Engineer: The target is a polyketide cyclase from Deinococcus: MPSRSFELSVDLPVPGAEVLAFLLDLRRHVGLHALMVSAQPVGSGVDGRGYPWTDWVVTDALPLGPWRVPLRYPARLTAGNGEVWSEVRAALGTRLTVHWQVTDRPGGGSRLTEVTTVTAPRVTLGFAVGQARAAHEATFARLPGVLTAP

The starting nanobody, numbered sequentially like the target, is: EVQLVESGGGLVQPGGSLRLSCAASGFTLSFYATSWVRQAPGKGLEWIGTIINEENIEYNPSLKSLVTISRDNSKNTLYLQMNSLRAEDTATYYCAAVLYLPGMRPSPPKAYWGQGTTVTVSS

Predicted structure:
Amino acid sequence: MPSRSFELSVDLPVPGAEVLAFLLDLRRHVGLHALMVSAQPVGSGVDGRGYPWTDWVVTDALPLGPWRVPLRYPARLTAGNGEVWSEVRAALGTRLTVHWQVTDRPGGGSRLTEVTTVTAPRVTLGFAVGQARAAHEATFARLPGVLTAP
Amino acid sequence: EVQLVESGGGLVQPGGSLRLSCAASGFTLSFYATSWVRQAPGKGLEWIGTIINEENIEYNPSLKSLVTISRDNSKNTLYLQMNSLRAEDTATYYCAAVLYLPGMRPSPPKAYWGQGTTVTVSS
Repeated sequence: MPSRSFELSVDLPVPGAEVLAFLLDLRRHVGLHALMVSAQPVGSGVDGRGYPWTDWVVTDALPLGPWRVPLRYPARLTAGNGEVWSEVRAALGTRLTVHWQVTDRPGGGSRLTEVTTVTAPRVTLGFAVGQARAAHEATFARLPGVLTAP
Repeated sequence: EVQLVESGGGLVQPGGSLRLSCAASGFTLSFYATSWVRQAPGKGLEWIGTIINEENIEYNPSLKSLVTISRDNSKNTLYLQMNSLRAEDTATYYCAAVLYLPGMRPSPPKAYWGQGTTVTVSS
């Protein structure tokens, strides 16, 4: 199944350790992602590289007319060597894998780099990549505000 | 042109079964959270259930034992199977689709609705 990647970067006004802690706790992402209302850790382990992972169940509230429909999906976060990996699966074998790297900047603050890889059927790959890029660009625009909010 | 068209409604006797279809054209259902909703005569809308994929289906708890939602992405079609039908299941049944890819939507998504198909349960 084909895949395509894109990269985003942002400078953040907080230390890299604070960015990593934020990335690893999906409960803190509620204000960052559209629709998300909660996240719950449900399992943990170690992958073949020796990196610890946590399985999460994320709950979104999907607006449909007068209703907010609760939708739940699994997400796995894996951490190692100052990096974080996220994996979410969608229909038809479509996968979203996100790789975050965080470095401290000289003079303060940090830089977050994200490489997102979308795996999807050939006829739908361009659409899936476009949706992922748009969503993640919006997320990156919100990050400085979310991380500096009281 | 984006369209959702329900079909398979009609007259059925109490205790019978019926399978409704919702065919999509102009877009690919696999990127959508797709739902069934119904409206009985003189009543409000009632949500039946929503499917994202085969492993992720949410039902209205009061209807969960009465219905089964499925989707065939190769036919771009959503299904509602109803069994042991009763008079109170008489309604117009609608399908809806909302673009939904976890973490891939920056703004509140827009819903697309079908025109409905009518089911009458009567002896």

Analyst: Every structure and effect here comes from a computed prediction of the interface, not from measurement.

Engineer: What does I52V/N53D do in the binder's CDR2?

Analyst: The modelled interaction gets stronger, and both substitutions carry forward. The smaller V52 still rests against target L71, while D53 lacks the steady contact N53 had with target A91. Binder T50 shifts from target L71 to V69, and binder E58 and N73 leave target L71 and L92, respectively. These mostly lost contacts don't explain the gain.

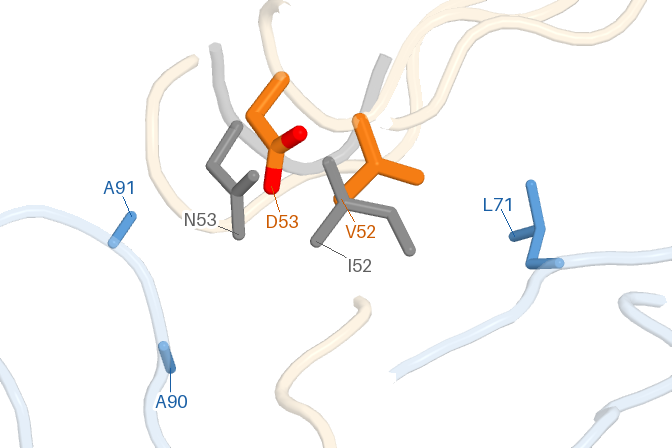
I52V/N53D near target L71, A90 and A91, with old side chains gray, new ones orange and target residues blue. Each close-up shows one of several predicted models, with close polar atoms joined by dashes; the text counts only contacts that most of the models share.

Engineer: How about Y100E/S107F in CDR3?

Analyst: This mutant is a far poorer predicted binder. Y100 lies against target L35, D60, L62 and L71 and hydrogen-bonds to D60. Glutamate keeps L62 and L71, but loses L35 and the hydrogen bond, and brings its negative charge close to D60. That repulsion plausibly outweighs the new contact between F107 and target A34.

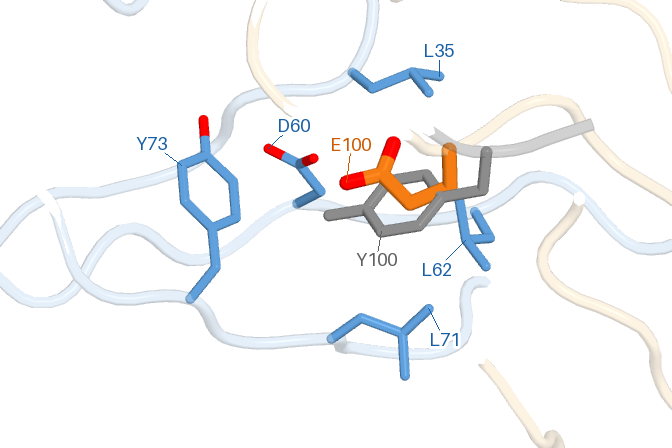
Y100E among target L35, D60, L62, L71 and Y73.

Engineer: And two aromatics, E58W/P102F?

Analyst: It is predicted to bind more weakly. In CDR2, W58 leans on target L71 and R72 but cannot form the salt bridge E58 had with R72, and binder N56 loses its hydrogen bond to that arginine's backbone. In CDR3, F102 keeps target Y73 and adds A90 and A91. The extra packing may not repay the lost polar interactions.

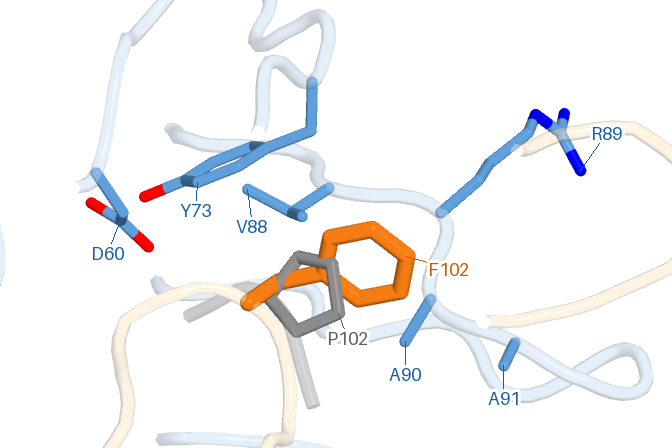
P102F beside target Y73, V88, A90 and A91.

Engineer: What happens with Y100R/P102L?

Analyst: Predicted binding is much weaker. The binder can no longer be placed reliably on the target, so there are no new contacts to interpret. Arginine might seem a natural partner for target D60, but it lacks the tyrosine ring that fits among the neighbouring leucines. Replacing binder P102, which sat against target Y73, could also contribute.

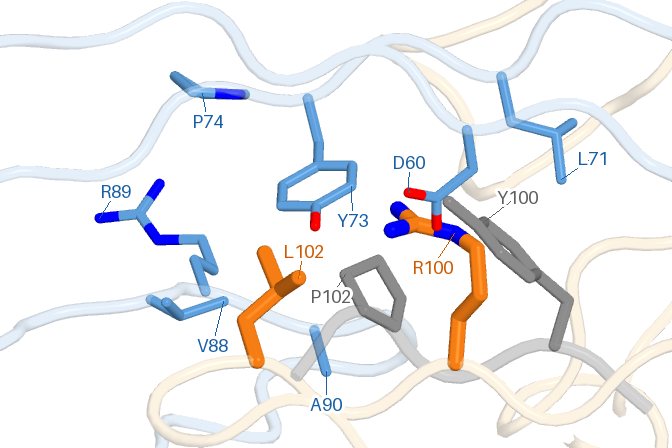
Y100R/P102L with target D60, L71, Y73 and V88.

Engineer: What about G103L/R105L, further along CDR3?

Analyst: That makes a better predicted binder, now the best design so far. G103 offered only a backbone hydrogen bond to target H136. L103 keeps it and adds a side chain reaching target H33, Y73, V88 and L96, apparently filling a largely hydrophobic pocket. L105 touches target L35, as the arginine did. Binder A33 also gains target L62, and binder P106 gains target A134 and A135. Pocket filling is a likely reason, though the credit belongs to the pair.

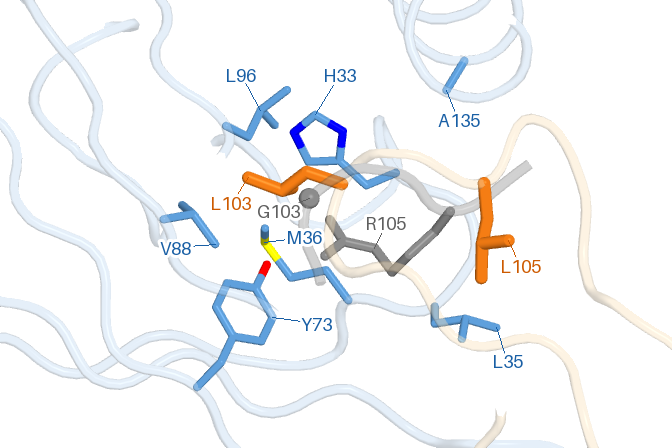
G103L/R105L with target H33, L35, Y73, V88 and L96.

Engineer: What comes of L103G/L105F?

Analyst: The modelled interaction gets much weaker. Glycine retains the backbone bond to target H136 but gives up H33, Y73, V88 and L96, while F105 simply keeps the contact with target L35. This supports the value of a side chain at 103, although the phenylalanine may carry its own cost.

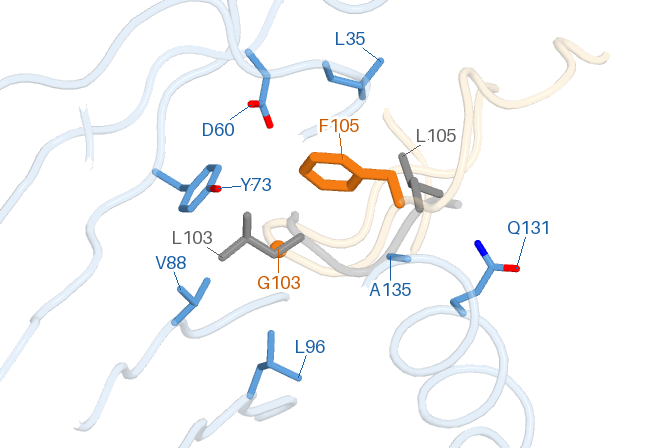
L103G/L105F with target L35, Y73, V88 and L96.

Engineer: And replacing two CDR3 prolines, P102W/P109F?

Analyst: Expected binding falls sharply. W102 extends beyond target Y73 and A90 to V88, R89 and L96, and F109 adds target P63 to L35. However, binder L103 loses target V88 and its backbone bond to H136. The bulky tryptophan may be competing with its own neighbour for space, and removing prolines may loosen the loop.

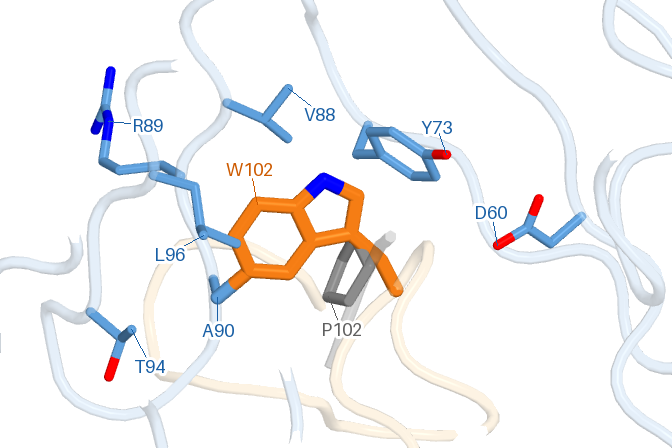
P102W against target Y73, V88, R89, A90 and L96.

Engineer: How does P102V/L105Y fare?

Analyst: It is predicted to bind far more weakly. V102 holds target Y73 and A90 and adds V88, and Y105 stays on target L35. Meanwhile, binder L103 loses target L96, and binder A33 loses target L62. Such modest changes hardly explain the drop; perhaps the loop depends on proline's constrained backbone.

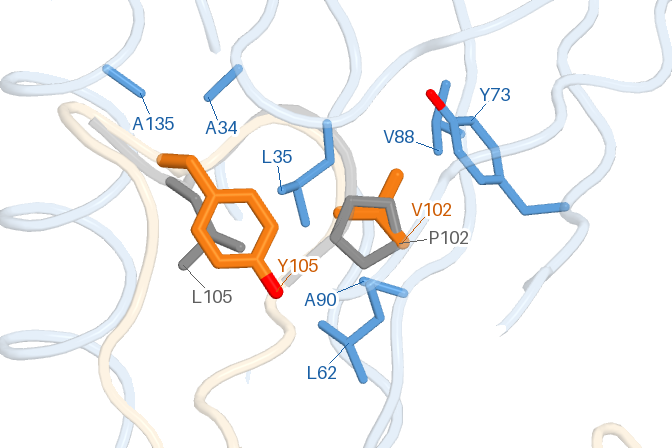
P102V/L105Y near target L35, Y73, V88 and A90.

Engineer: What about S107Y/P109V, later in that loop?

Analyst: The result is a much poorer predicted binder. Y107 settles onto target A34, which serine only brushed. But V109 leaves the proline's place on target L35 and merely grazes P63, and binder L105 loses target L35 too. This stretch of CDR3 may sit less well over that hydrophobic residue.

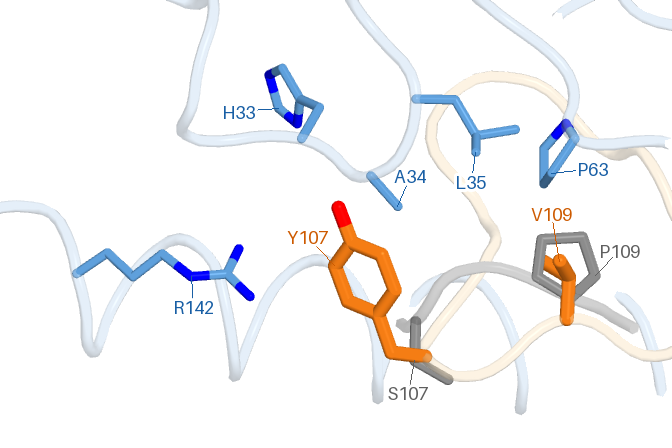
S107Y/P109V beside target A34, L35 and P63.

Engineer: What does N56E/L103M do?

Analyst: Predicted binding is essentially unchanged, so the best design so far keeps N56 and L103. In CDR2, E56 loses the hydrogen bond to target R72's backbone. M103 retains target H33, Y73, V88 and the backbone bond to H136, exchanging L96 for M36. The pocket seems to accept another flexible hydrophobic side chain, though a gain at one position could mask a loss at the other.

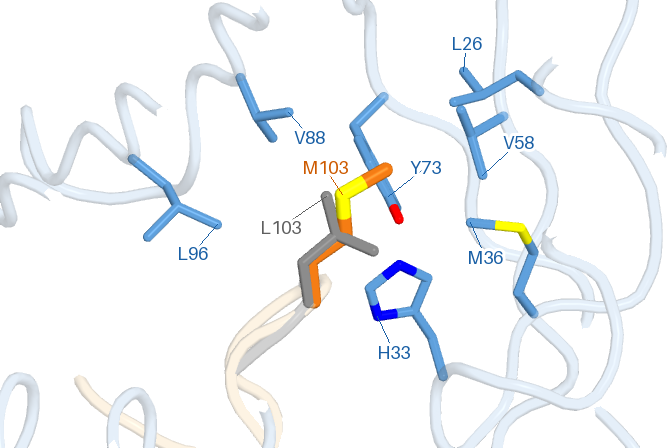
L103M among target H33, M36, Y73, V88 and L96.

Engineer: And A33L/Y100L, across CDR1 and CDR3?

Analyst: The modelled interaction becomes far weaker, with no dependable placement of the binder. Both original residues touched target L62. Leucine at 100 cannot hydrogen-bond to target D60 through its side chain, and a larger residue at 33 might crowd the shared site, but neither idea can be checked against new contacts.

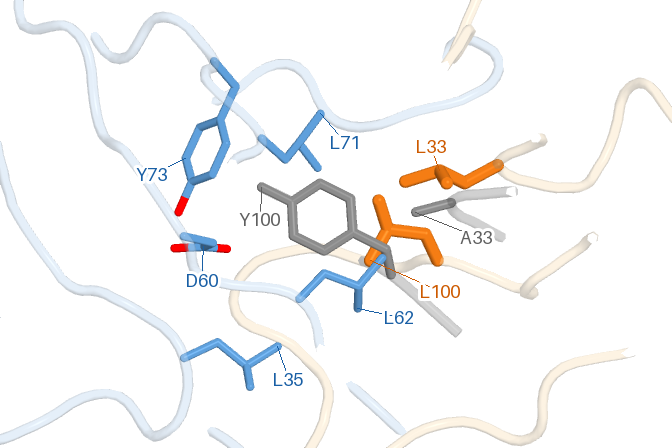
A33L/Y100L with target L35, D60, L62 and L71.

Engineer: What about P102I/M104F, on either side of binder L103?

Analyst: It is a far poorer predicted binder. The tip of CDR3 rearranges: I102 leaves target Y73 and A90 for A128, Q131 and A132, while F104 moves from target L96 and A132 to H33, M36 and V88. Binder L103 picks up target A90 but loses H33, L96 and its backbone bond to H136. The phenylalanine appears to take over part of the leucine's pocket, and a new backbone hydrogen bond between binder L105 and target A34 does not seem to compensate.

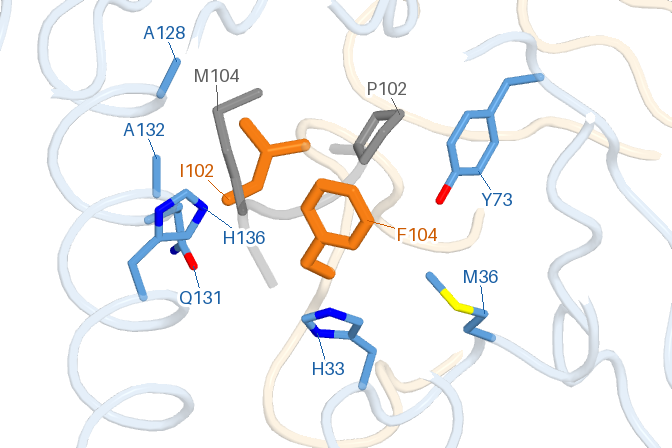
P102I/M104F near target H33, M36, A128, Q131 and A132, with the old binder laid onto the new pose.

Engineer: How does T50Y/L99M compare?

Analyst: This mutant is expected to bind much more weakly. In CDR2, Y50 adds target L71 to V69, while M99 in CDR3 stays on target F127. Binder N56 loses its bond to target R72's backbone, and binder A33 leaves target L62. A ring at 50 may be too large to fit without displacing nearby interactions.

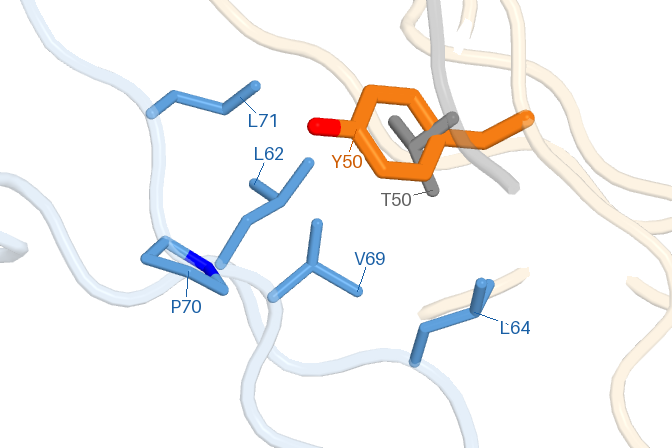
T50Y near target L62, L64, V69 and L71.

Engineer: What happens with F31I/L99V?

Analyst: It is predicted to bind more tightly and becomes the best design so far. I31 in CDR1 keeps target T124 and F127, and V99 also keeps F127. Elsewhere, binder N73, L101 and M104 gain target L92, A128 and V118, respectively, while binder L103 and L105 ease away from target V88 and L35. The smaller, branched side chains may let neighbouring residues settle closer to the target helix.

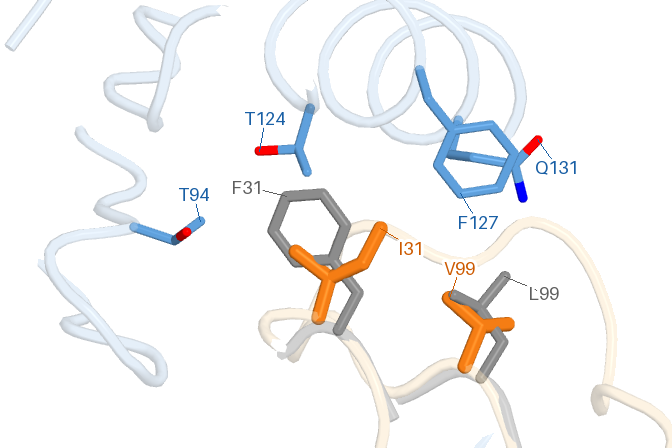
F31I/L99V beside target T124, F127 and Q131.

Engineer: What about P102R/L105W?

Analyst: The modelled interaction weakens greatly. R102 keeps target Y73 and A90 and hydrogen-bonds to the backbones of R89 and A90, but puts its positive charge near R89. W105 firms up a marginal contact with target L35. Binder D53 trades target A91 for a salt bridge with R89, while binder S30 and N73 both leave target L92. Repulsion, lost packing and the missing proline could outweigh the new bonds.

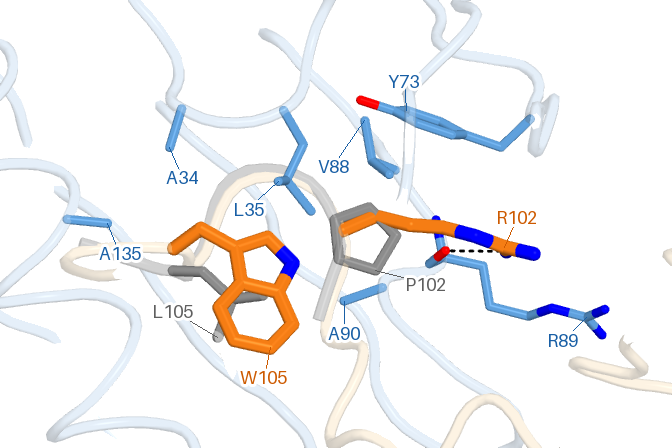
P102R/L105W with target L35, Y73, R89 and A90.

Engineer: And A96W/Y100H in CDR3?

Analyst: That is a far poorer predicted binder. H100 still hydrogen-bonds to target D60 and touches L62 and L71, gaining Y73 but losing L35. W96 presses on target L64 and G65, where alanine scarcely reached L64. Binder L103 loses target Y73, and binder M104 loses target V118. Keeping the D60 bond is not enough here; either the smaller, more polar ring or the added tryptophan could disturb the fit.

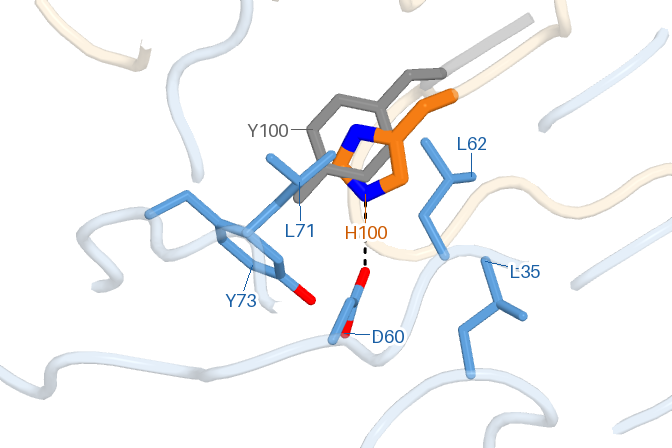
Y100H among target L35, D60, L62, L71 and Y73.

Engineer: What do two small residues do, S30G/P102S?

Analyst: They make predicted binding much weaker. In CDR1, G30 only skims target L92, where serine made steady contact. S102 keeps target Y73 but loses A90, and binder D53 and P106 leave target A91 and Q131. Both substitutions add backbone freedom, which may make the bound loop shapes harder to hold.

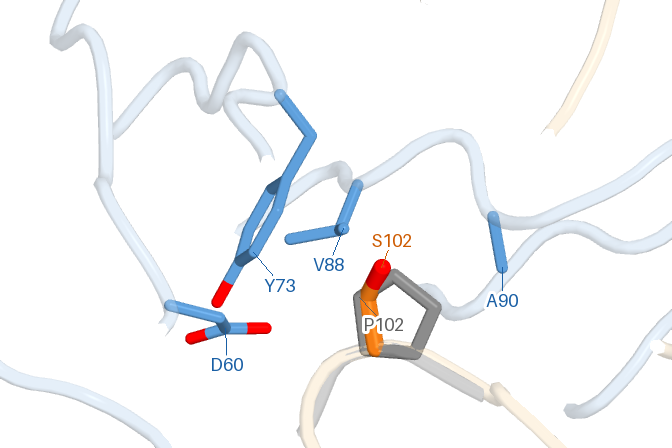
P102S near target Y73, V88 and A90.

Engineer: How about S35V/T50W?

Analyst: It is predicted to bind far more weakly. V35 in CDR1 turns a glancing contact with target L64 into a firm one, and W50 adds target L71 to V69. Yet binder S30 and D53 lose target L92 and A91, and binder N56 loses its backbone partner, target R72. That bond also vanishes in the mutant carrying Y50, suggesting that bulk here shifts CDR2.

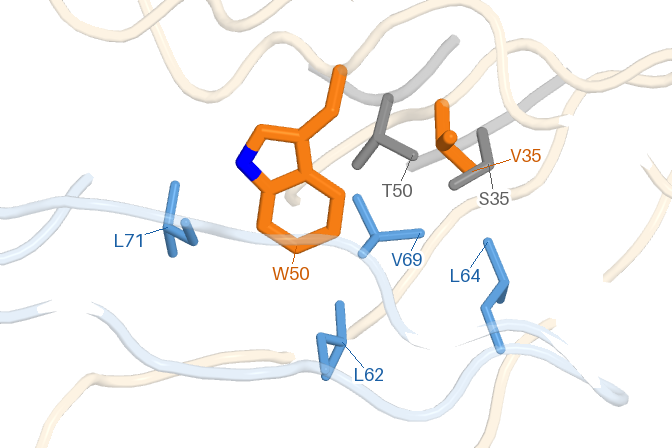
S35V/T50W with target L62, L64, V69 and L71.

Engineer: Which design is best overall?

Analyst: The one carrying F31I/I52V/N53D/L99V/G103L/R105L, a far better predicted binder than the start, with a confidently modelled interface: EVQLVESGGGLVQPGGSLRLSCAASGFTLSIYATSWVRQAPGKGLEWIGTIVDEENIEYNPSLKSLVTISRDNSKNTLYLQMNSLRAEDTATYYCAAVVYLPLMLPSPPKAYWGQGTTVTVSS

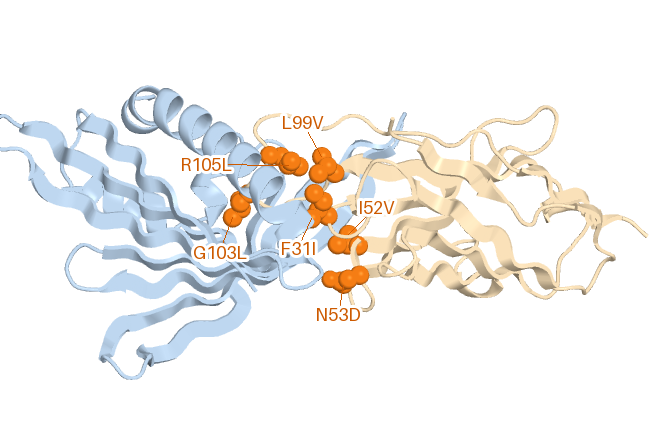
The whole final complex, with the target pale blue, the binder pale orange and side chains that differ from the start as orange spheres.

Engineer: So what does this target want from a binder?

Analyst: The predictions favor broad hydrophobic contact with a few well-placed polar bonds, centred on CDR3. They favor tyrosine at binder 100, bonding to target D60 amid leucines, and proline at 102 against target Y73 and A90. At 103, leucine or possibly methionine suits the pocket by target H33 and Y73, with the backbone bonded to target H136. Binder M104 and P106 extend the contact along the target helix.

Compact hydrophobic residues at binder 31 and 99 suit target F127. In CDR2, V52 covers target L71, while binder N56 and E58 hold target R72. The unchanged framework residues V37, L45 and W47 surround target W67, and binder W113 meets target L64.

The predictions disfavor replacing binder Y100, P102 or P109, putting aromatic rings at 50, 104 or 105, and bringing like charges near target D60 or R89. Because substitutions come in pairs, these individual preferences are inferences. Across them, the predictions favor side chains that fill available space while leaving their neighbours' hydrogen bonds intact.